# Editing a minibinder against a SnoaL-like protein

The surface covered by the binder runs from a hydrophobic stretch of strand, across a tryptophan flanked by loop prolines, to an edge bearing arginines. It belongs to a SnoaL-like domain-containing protein from Mycobacteriaceae. The starting design, a helical minibinder of 75 residues, lays its first helix along this surface, with further contacts from its third.

Target sequence: MSSVADTVRRYVQLLGSGSADELTALFTHDATVEDPVGSGVRRGHDAIRELYRRIEKQDRAVELLSLHVNGAEAAFLARLTVITDGARISIDGIDVMAFDEHARITSMRAFWSPPG

Starting binder sequence: MTKEEKKQRIAQKLKYKVQKYINYKDVNPPDAEDDIEEVFKDLADIFLEIVEEENLDDEEAEFALRMLLKFFLEN

In silico complex, binder last:
Amino acid sequence: MSSVADTVRRYVQLLGSGSADELTALFTHDATVEDPVGSGVRRGHDAIRELYRRIEKQDRAVELLSLHVNGAEAAFLARLTVITDGARISIDGIDVMAFDEHARITSMRAFWSPPG
Amino acid sequence: MTKEEKKQRIAQKLKYKVQKYINYKDVNPPDAEDDIEEVFKDLADIFLEIVEEENLDDEEAEFALRMLLKFFLEN
């Protein structure tokens, strides 16, 4: 199993049960995140941590459904399920990531949309 | 569509709308402190948008408002 694939599996594990600090530590210091694509680009650990602080408080589960790695890039499908105020929110997103030579995330773009 | 399915749909739409709004604000920080009235107006616009899009009745609108505030303030 490649170290890129290990990082993706770790990211999915942490998205489901980890802290914002643990998630942010997977990223390089100048990394970018666009989640969802089209909503603006977060740059650096402070901005990235703020995104994950909102997720870490949620009653949630995450499931990795498929993963493809080509060199220092990966694309994967993950299902996030959040339970809040009697609603179950399920989001299937496709994430595209690039990595440095140490398999730390240098960029992430998440594709998901509202129901049609 | 069942009542439960519509609630899930409403919540999914609001999570998307609110996350886009928060991301926009975080990426485009104001030169000065945000005007609370402007934020209130923006949230009201999101609320009215979902009411119109989904043709919400009173009960559904109350649920939507609760979800909107929860996503903006807590999660």

All structures and effects on binding described here are computed predictions, not laboratory measurements. Each candidate edits the binder and is compared with the working design, the best one so far.

## 1. Lys15Val, Gln19Met, Asn23Phe

Problem: What happens when Lys15Val, Gln19Met and Asn23Phe make the first helix more hydrophobic?

Solution: Predicted binding is improved, and this becomes the working design. Asn23 hydrogen-bonds to target Asp35, Ser39 and Arg42, whereas Phe23 lies against target Asp35, Pro36, Leu51, Arg54, Ile55 and Trp112, its backbone bonding to Arg42. Met19 keeps the glutamine's contact with target Trp112 but loses its bond to Asp35. Position 15 shifts from target Ile91 to Ile89. Covering nonpolar surface probably outweighs the lost hydrogen bonds, though no edit can be credited alone.

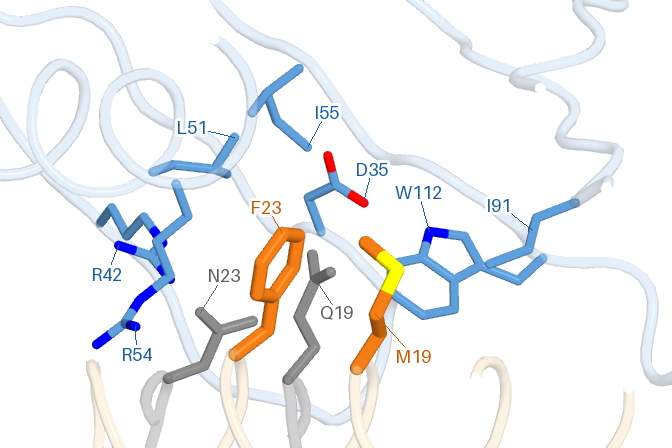
Asn23Phe and Gln19Met near target Leu51, Arg54 and Trp112, with old side chains gray, new ones orange and target residues blue. In every panel, a dashed line is a polar contact in that particular model; the text counts only contacts that most of the models share.

## 2. Tyr16Met, Lys20Arg, Asp26Leu

Problem: How does the same helix respond to Tyr16Met, Lys20Arg and Asp26Leu?

Solution: The candidate ranks far lower and cannot be placed reliably on the target. In the working design, Tyr16 rests against target Trp112, Pro114 and Pro115, Lys20 against Pro36 and Trp112, and Asp26 forms salt bridges with target Arg42 and Arg54. Removing the ring and the negative charge together may loosen separate anchors.

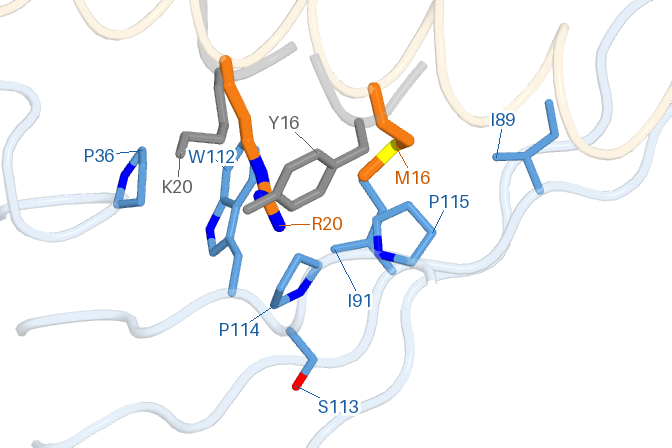
Tyr16Met and Lys20Arg, laid onto the earlier pose, near target Pro36, Trp112 and Pro114.

## 3. Gln8Lys, Tyr16Phe, Phe23Tyr

Problem: What if Gln8Lys accompanies the aromatic exchanges Tyr16Phe and Phe23Tyr?

Solution: Predicted binding is reduced. Lys8 lacks the glutamine's hydrogen bond to the backbone of target Arg88. Phe16 retains the tyrosine's partners, but Tyr23 loses contact with target Asp35 and Ile55. Its added hydroxyl may be awkward at a partly nonpolar site.

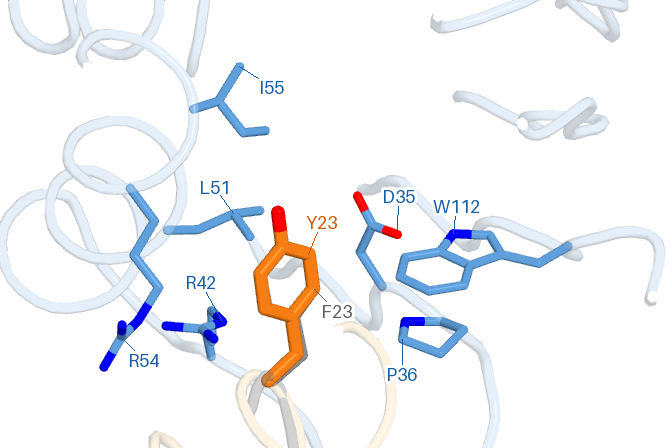
Phe23Tyr among target Asp35, Leu51, Ile55 and Trp112.

## 4. Gln12Tyr, Tyr16Ile, Tyr24Met

Problem: Where do Gln12Tyr, Tyr16Ile and Tyr24Met leave the design?

Solution: It ranks far lower. Tyr12 meets target Ile89, Pro114 and Pro115 but drops the glutamine's bond to the Ser90 backbone. Ile16 leaves target Pro115 while reaching Ile91 and Ser113, and position 24 stays on target Ser39. Binder Gln8 and Asn28 also lose hydrogen bonds, suggesting a poorer fit along the helix.

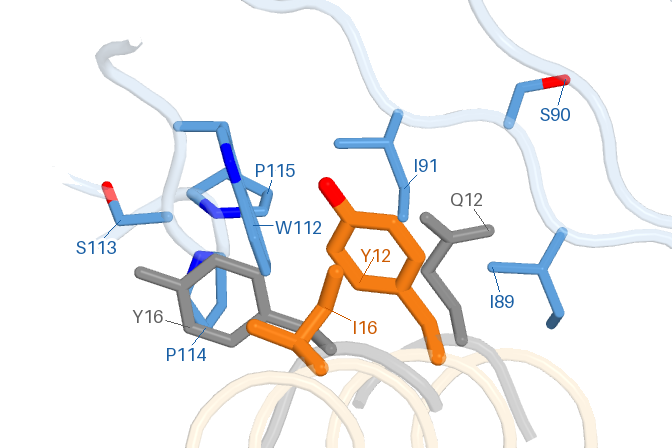
Gln12Tyr and Tyr16Ile beside target Ile89, Ser90, Trp112 and Pro115.

## 5. Gln8His, Ala11Met, Lys20Arg

Problem: What comes of Gln8His, Ala11Met and Lys20Arg in the first helix?

Solution: The candidate ranks higher, and its edits are carried forward. His8 preserves the bond to the backbone of target Arg88 and adds contact with Ile89. Met11 also reaches that isoleucine, which alanine only grazes. Arg20 keeps the lysine's partners, target Pro36 and Trp112. Fuller coverage of the hydrophobic strand plausibly helps, even though binder Gln12 loses its bond to target Ser90.

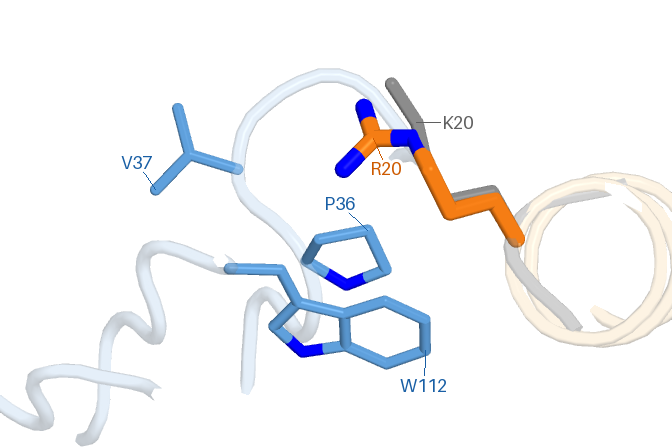
Lys20Arg next to target Pro36, Val37 and Trp112.

## 6. Arg20Pro, Asp26Gln, Asn75Arg

Problem: How do Arg20Pro and Asp26Gln fare with Asn75Arg at the binder's tail?

Solution: They reduce predicted binding. Neutral Gln26 hydrogen-bonds to target Arg42 but cannot replace the aspartate's salt bridges. Arg75 gives up bonds to target Arg54 and Gln58 and brings positive charge near Lys57. Pro20 retains the arginine's contacts, although proline can strain a helix. Poorer charge matching is a likely contributor.

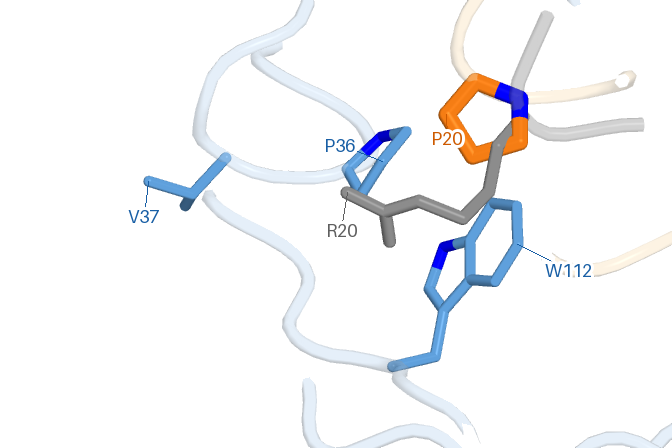
Arg20Pro beside target Pro36, Val37 and Trp112.

## 7. Val39Ile, Leu68Ala, Phe71Leu

Problem: What do Val39Ile in the second helix and Leu68Ala and Phe71Leu in the third do?

Solution: Predicted binding is essentially unchanged, so the working design stays. Positions 39 and 68 have no lasting contact with the target before or after. Leu71 only brushes target Thr84, where phenylalanine rests more fully. The first helix gains contacts with target Ile91, Ser113 and Pro115 and loses others with Arg42 and Ile55, perhaps an even trade.

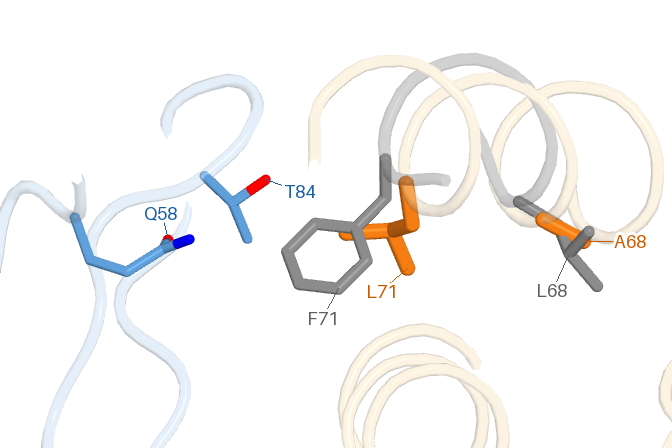
Phe71Leu and Leu68Ala with target Gln58 and Thr84.

## 8. Tyr16Trp, Arg20Leu, Glu74Leu

Problem: How does a candidate with Tyr16Trp, Arg20Leu and Glu74Leu compare?

Solution: It ranks lower. Trp16 reaches target Ile91 and bonds to the Ser113 backbone, but loses the tyrosine's contact with target Trp112. Leu20 keeps the arginine's partners, and position 74 remains marginal. The larger ring may fit less well, though the contacts give no clear explanation.

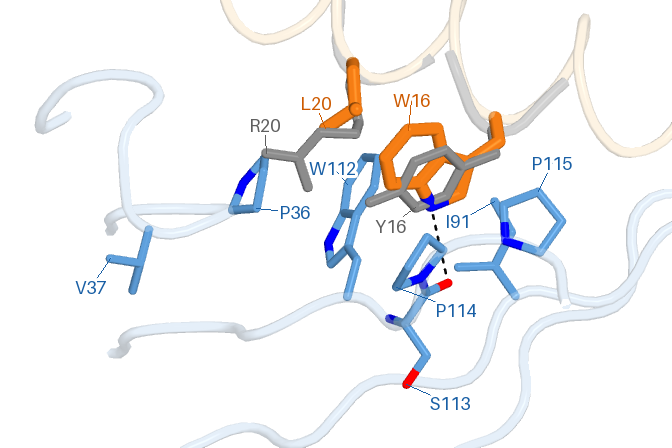
Tyr16Trp and Arg20Leu near target Pro36, Ile91, Trp112 and Ser113.

## 9. Val15His, Arg20Lys, Asp26Met

Problem: What follows from Val15His, Arg20Lys and Asp26Met?

Solution: Predicted binding is greatly reduced, and the binder sits differently. Position 15 moves from target Ile89 to Asp85 and Ala87, and position 20 from target Pro36 and Trp112 to Ile89 and Pro115. Met26 touches target Arg54 and Gln58 without salt bridges. A polar group facing the strand and a missing charge may together disfavor the earlier placement.

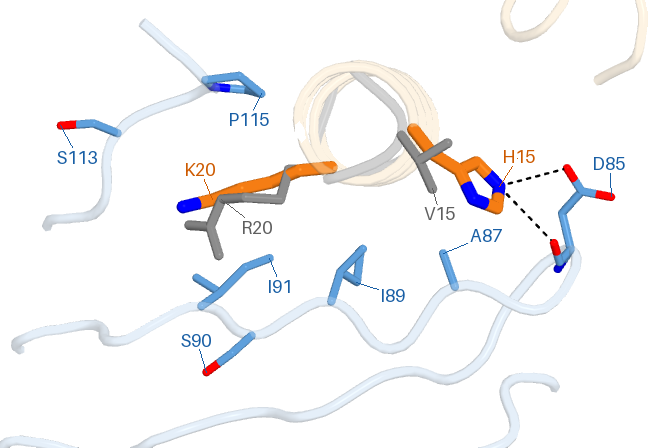
Arg20Lys and Val15His near target Asp85, Ile89 and Pro115, with the old binder laid onto the new pose.

## 10. Met11Ile, Val27Lys, Met67Asn

Problem: What is the effect of Met11Ile, Val27Lys and Met67Asn?

Solution: This candidate ranks far lower. Ile11 still covers target Ile89, but Lys27 abandons the valine's seat on target Gly40 and Arg42, and Asn67 largely withdraws from target Asp85. Binder His8, Arg20 and Phe23 also lose contacts. Lysine may be too long and too positive for a place beside the target's arginines.

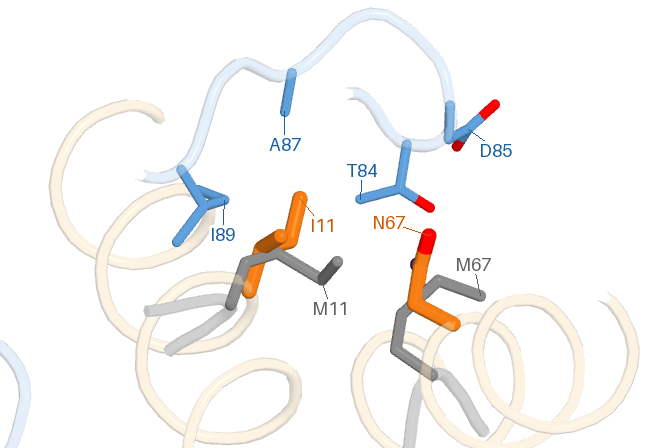
Met11Ile and Met67Asn by target Asp85, Ala87 and Ile89.

## 11. Tyr16Glu, Val27Glu, Lys70Leu

Problem: What if Tyr16Glu, Val27Glu and Lys70Leu make the binder more negative?

Solution: Predicted binding is sharply reduced, and no dependable arrangement emerges. The edits remove the ring lying on target Trp112, the valine on target Gly40 and Arg42, and the lysine paired with target Asp85. Burying glutamate against tryptophan and prolines would probably be costly, since charged groups prefer water.

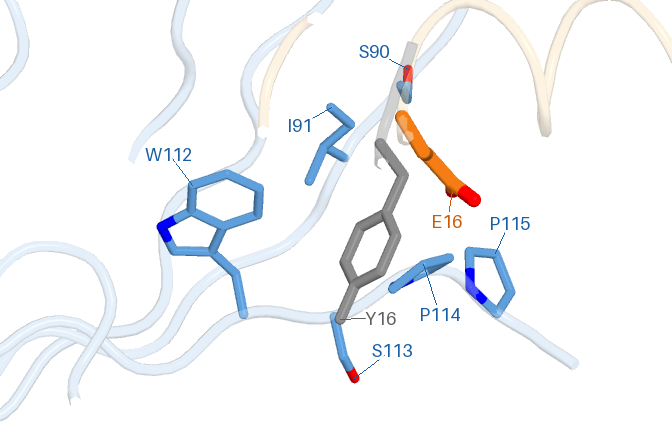
Tyr16Glu with target Trp112, Pro114 and Pro115.

## 12. Lys13Gly, Asp26Glu, Phe71Tyr

Problem: How do Lys13Gly, Asp26Glu and Phe71Tyr affect the ranking?

Solution: The design ranks far lower. Glu26 keeps the salt bridges to target Arg42 and Arg54, but its longer side chain nears the negative Glu50. Gly13 loses a faint contact with target Pro115, while Tyr71 stays on target Thr84 and adds a bond to Gln58. Charge repulsion and glycine's tendency to loosen helices may both contribute.

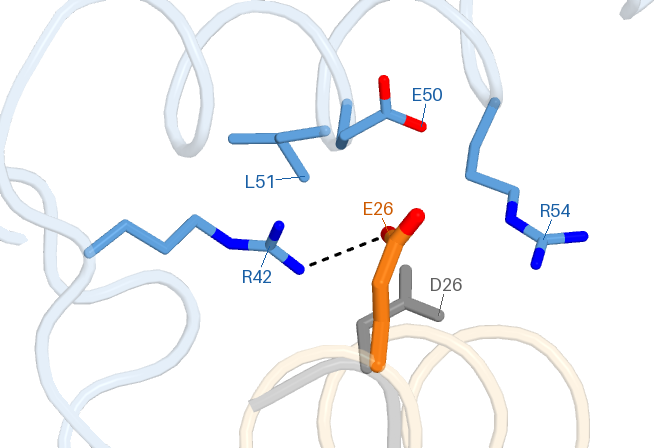
Asp26Glu among target Arg42, Glu50 and Arg54.

## 13. Gln12Asn, Val15Ile, Ile22Val

Problem: Gln12Asn, Val15Ile and Ile22Val each add or remove one carbon; what results?

Solution: Predicted binding is reduced. The edited positions keep their target partners: Ile89 and Pro115 for position 12, Ile89 for 15, and Arg54 for 22. Binder Phe71 slips off target Thr84, but the contacts do not really explain the decline.

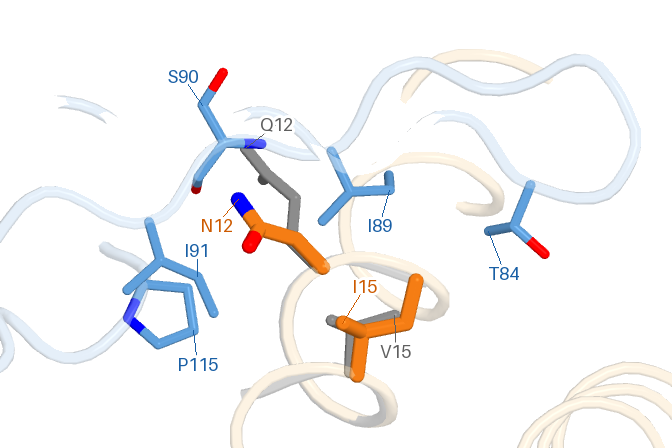
Gln12Asn and Val15Ile near target Ile89, Ile91 and Pro115.

## 14. Asp26Glu, Val27Ser, Lys70Trp

Problem: What happens with Asp26Glu, Val27Ser and Lys70Trp together?

Solution: The candidate ranks much lower. Glu26 again holds its salt bridges while approaching target Glu50. Ser27 loses the valine's hold on target Gly40 and Arg42, and Trp70 exchanges a salt bridge with target Asp85 for a glancing touch on Thr84. Any of these could matter.

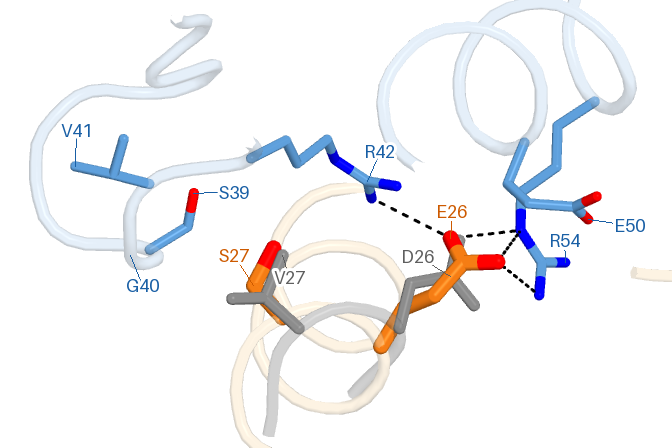
Asp26Glu and Val27Ser beside target Gly40, Arg42, Glu50 and Arg54.

## 15. Arg20Pro, Asp26Trp, Met67Gln

Problem: Where does the combination Arg20Pro, Asp26Trp and Met67Gln rank?

Solution: Far lower, with the binder's position left uncertain. Tryptophan cannot reproduce the aspartate's charge pairing with target Arg42 and Arg54, and the methionine touching target Asp85 is gone. Since candidate 6 keeps its placement with Pro20, the bulky Trp26 is a likelier cause.

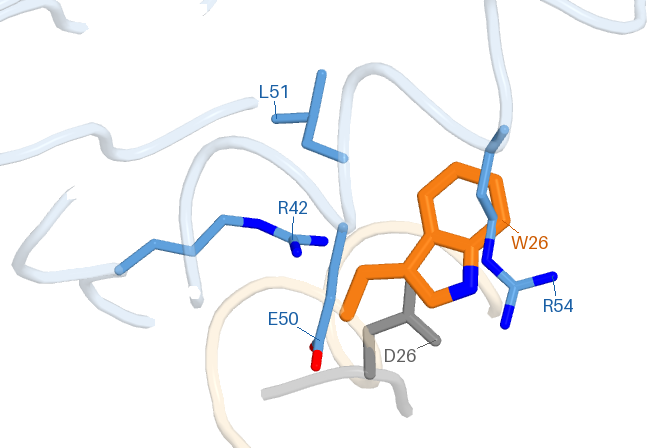
Asp26Trp, laid onto the earlier pose, near target Arg42, Glu50 and Arg54.

## 16. Lys25Leu, Asp35Ala, Phe71Leu

Problem: What do Lys25Leu, Asp35Ala and Phe71Leu, one in each binder helix, bring?

Solution: Predicted binding is improved, making this the working design. Binder positions 25 and 35 have no persistent target contact in either form, and Leu71 eases away from target Thr84. Binder Lys13, Val15 and Tyr16 gain contacts with target Pro115, Ile91 and Ser113, respectively, while Phe23 leaves target Ile55. Candidate 7 shares these shifts and Phe71Leu without improving, so they are not a sufficient explanation. Leucine and alanine favor helices and might steady the binder itself.

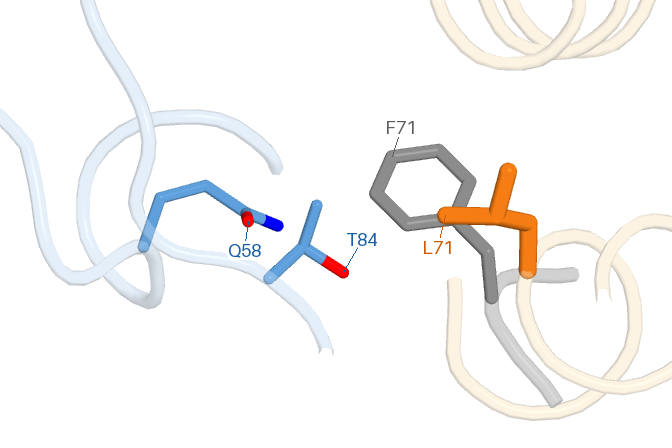
Phe71Leu with target Gln58 and Thr84.

## 17. Met11Ser, Met19Val, Ile22Lys

Problem: How does the first helix take Met11Ser, Met19Val and Ile22Lys?

Solution: Predicted binding is greatly reduced, leaving no trustworthy model of the complex. The replaced residues touch target Ile89, Trp112 and Arg54, respectively. Serine and valine may lack methionine's reach, and lysine would put positive charge beside an arginine.

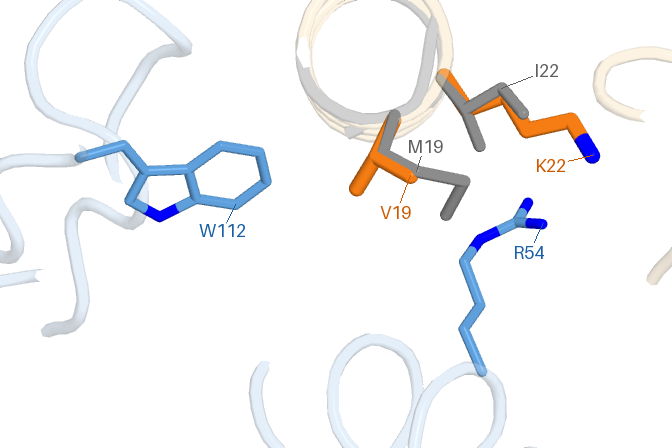
Met19Val and Ile22Lys, laid onto the earlier pose, by target Arg54 and Trp112.

## 18. Arg20Gln, Val27Ile, Leu71Ala

Problem: What changes with Arg20Gln, Val27Ile and Leu71Ala?

Solution: The candidate ranks lower. Gln20 keeps target Pro36 and Trp112 and adds a bond to the latter's backbone. Ile27 retains the valine's partners, while Ala71 loses a slight touch on target Thr84. Hydrogen bonds appear to target Ser90 and Asp92, but binder Arg9, Gln12 and Lys13 lose contacts with target Gly116, Ile89 and Pro115. This mixed exchange leaves the cause unclear.

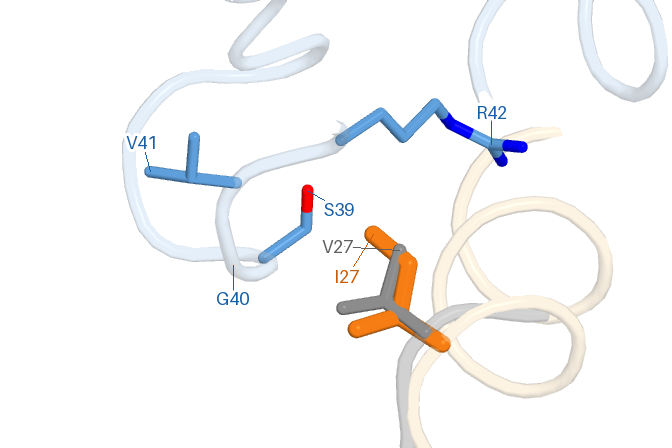
Val27Ile next to target Ser39, Gly40 and Arg42.

## 19. Arg20Pro, Phe23Met, Met67Asp

Problem: How does the design fare with Arg20Pro, Phe23Met and Met67Asp?

Solution: Its predicted binding is reduced. Met23 still meets target Pro36, Leu51 and Arg54 but, unlike phenylalanine, misses Trp112. Pro20 keeps the arginine's contacts. Asp67 loses the methionine's contact with target Asp85, possibly through like-charge repulsion. The missing ring and a proline within the helix may also count.

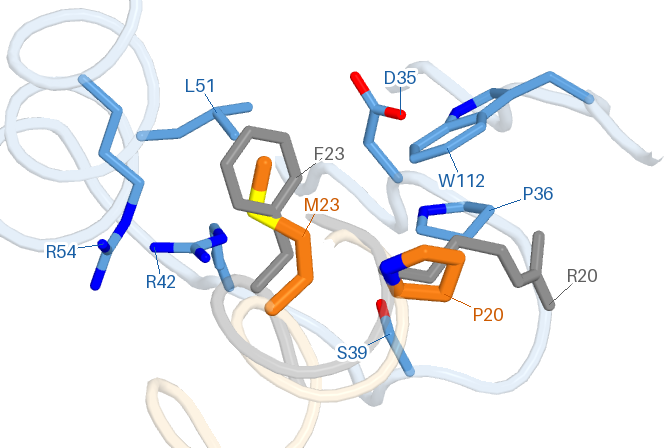
Phe23Met and Arg20Pro near target Pro36, Leu51, Arg54 and Trp112.

## The resulting design

Candidate 16 is the overall best, ranking far higher than the start with a confidently predicted interface. It carries Gln8His, Ala11Met, Lys15Val, Gln19Met, Lys20Arg, Asn23Phe, Lys25Leu, Asp35Ala and Phe71Leu.

Final binder sequence: MTKEEKKHRIMQKLVYKVMRYIFYLDVNPPDAEDAIEEVFKDLADIFLEIVEEENLDDEEAEFALRMLLKLFLEN

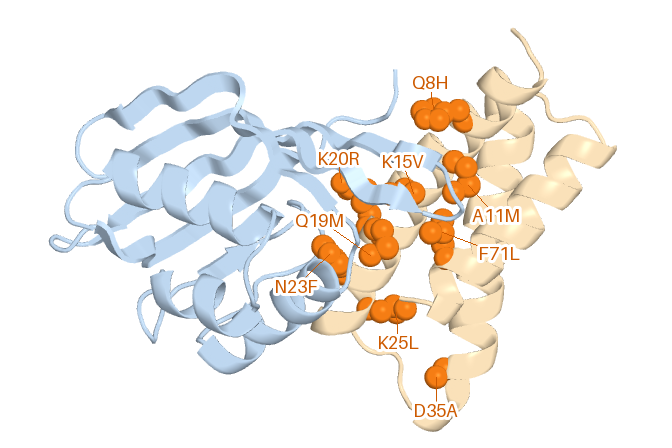
The whole final complex, with the target pale blue, the binder pale orange and side chains that differ from the start as orange spheres.

## What this target wants from a binder

Because edits come in groups, preferences at single positions are inferences. The predictions favor a first helix with a largely nonpolar face. His8, Met11 and Val15 cover target Ile89, with the histidine also bonding to the strand's backbone. Tyr16, Met19, Arg20 and Phe23 gather around target Trp112. Tyrosine at 16 and phenylalanine at 23 appear best suited, as every candidate replacing either ranks lower.

At the charged edge, the predictions favor short, negative Asp26 between target Arg42 and Arg54, with hydrophobic Ile22 and Val27 nearby. On the third helix, Met67 and positive Lys70 support the interface at target Asp85. Helix-friendly residues at binder positions 25 and 35 may help indirectly.

The predictions disfavor candidates that lengthen or neutralize Asp26, put charge at positions 16, 22 or 27, shorten the interface methionines, or introduce proline or glycine into the first helix. Added hydrogen bonds alone do not reliably improve predicted binding to this surface.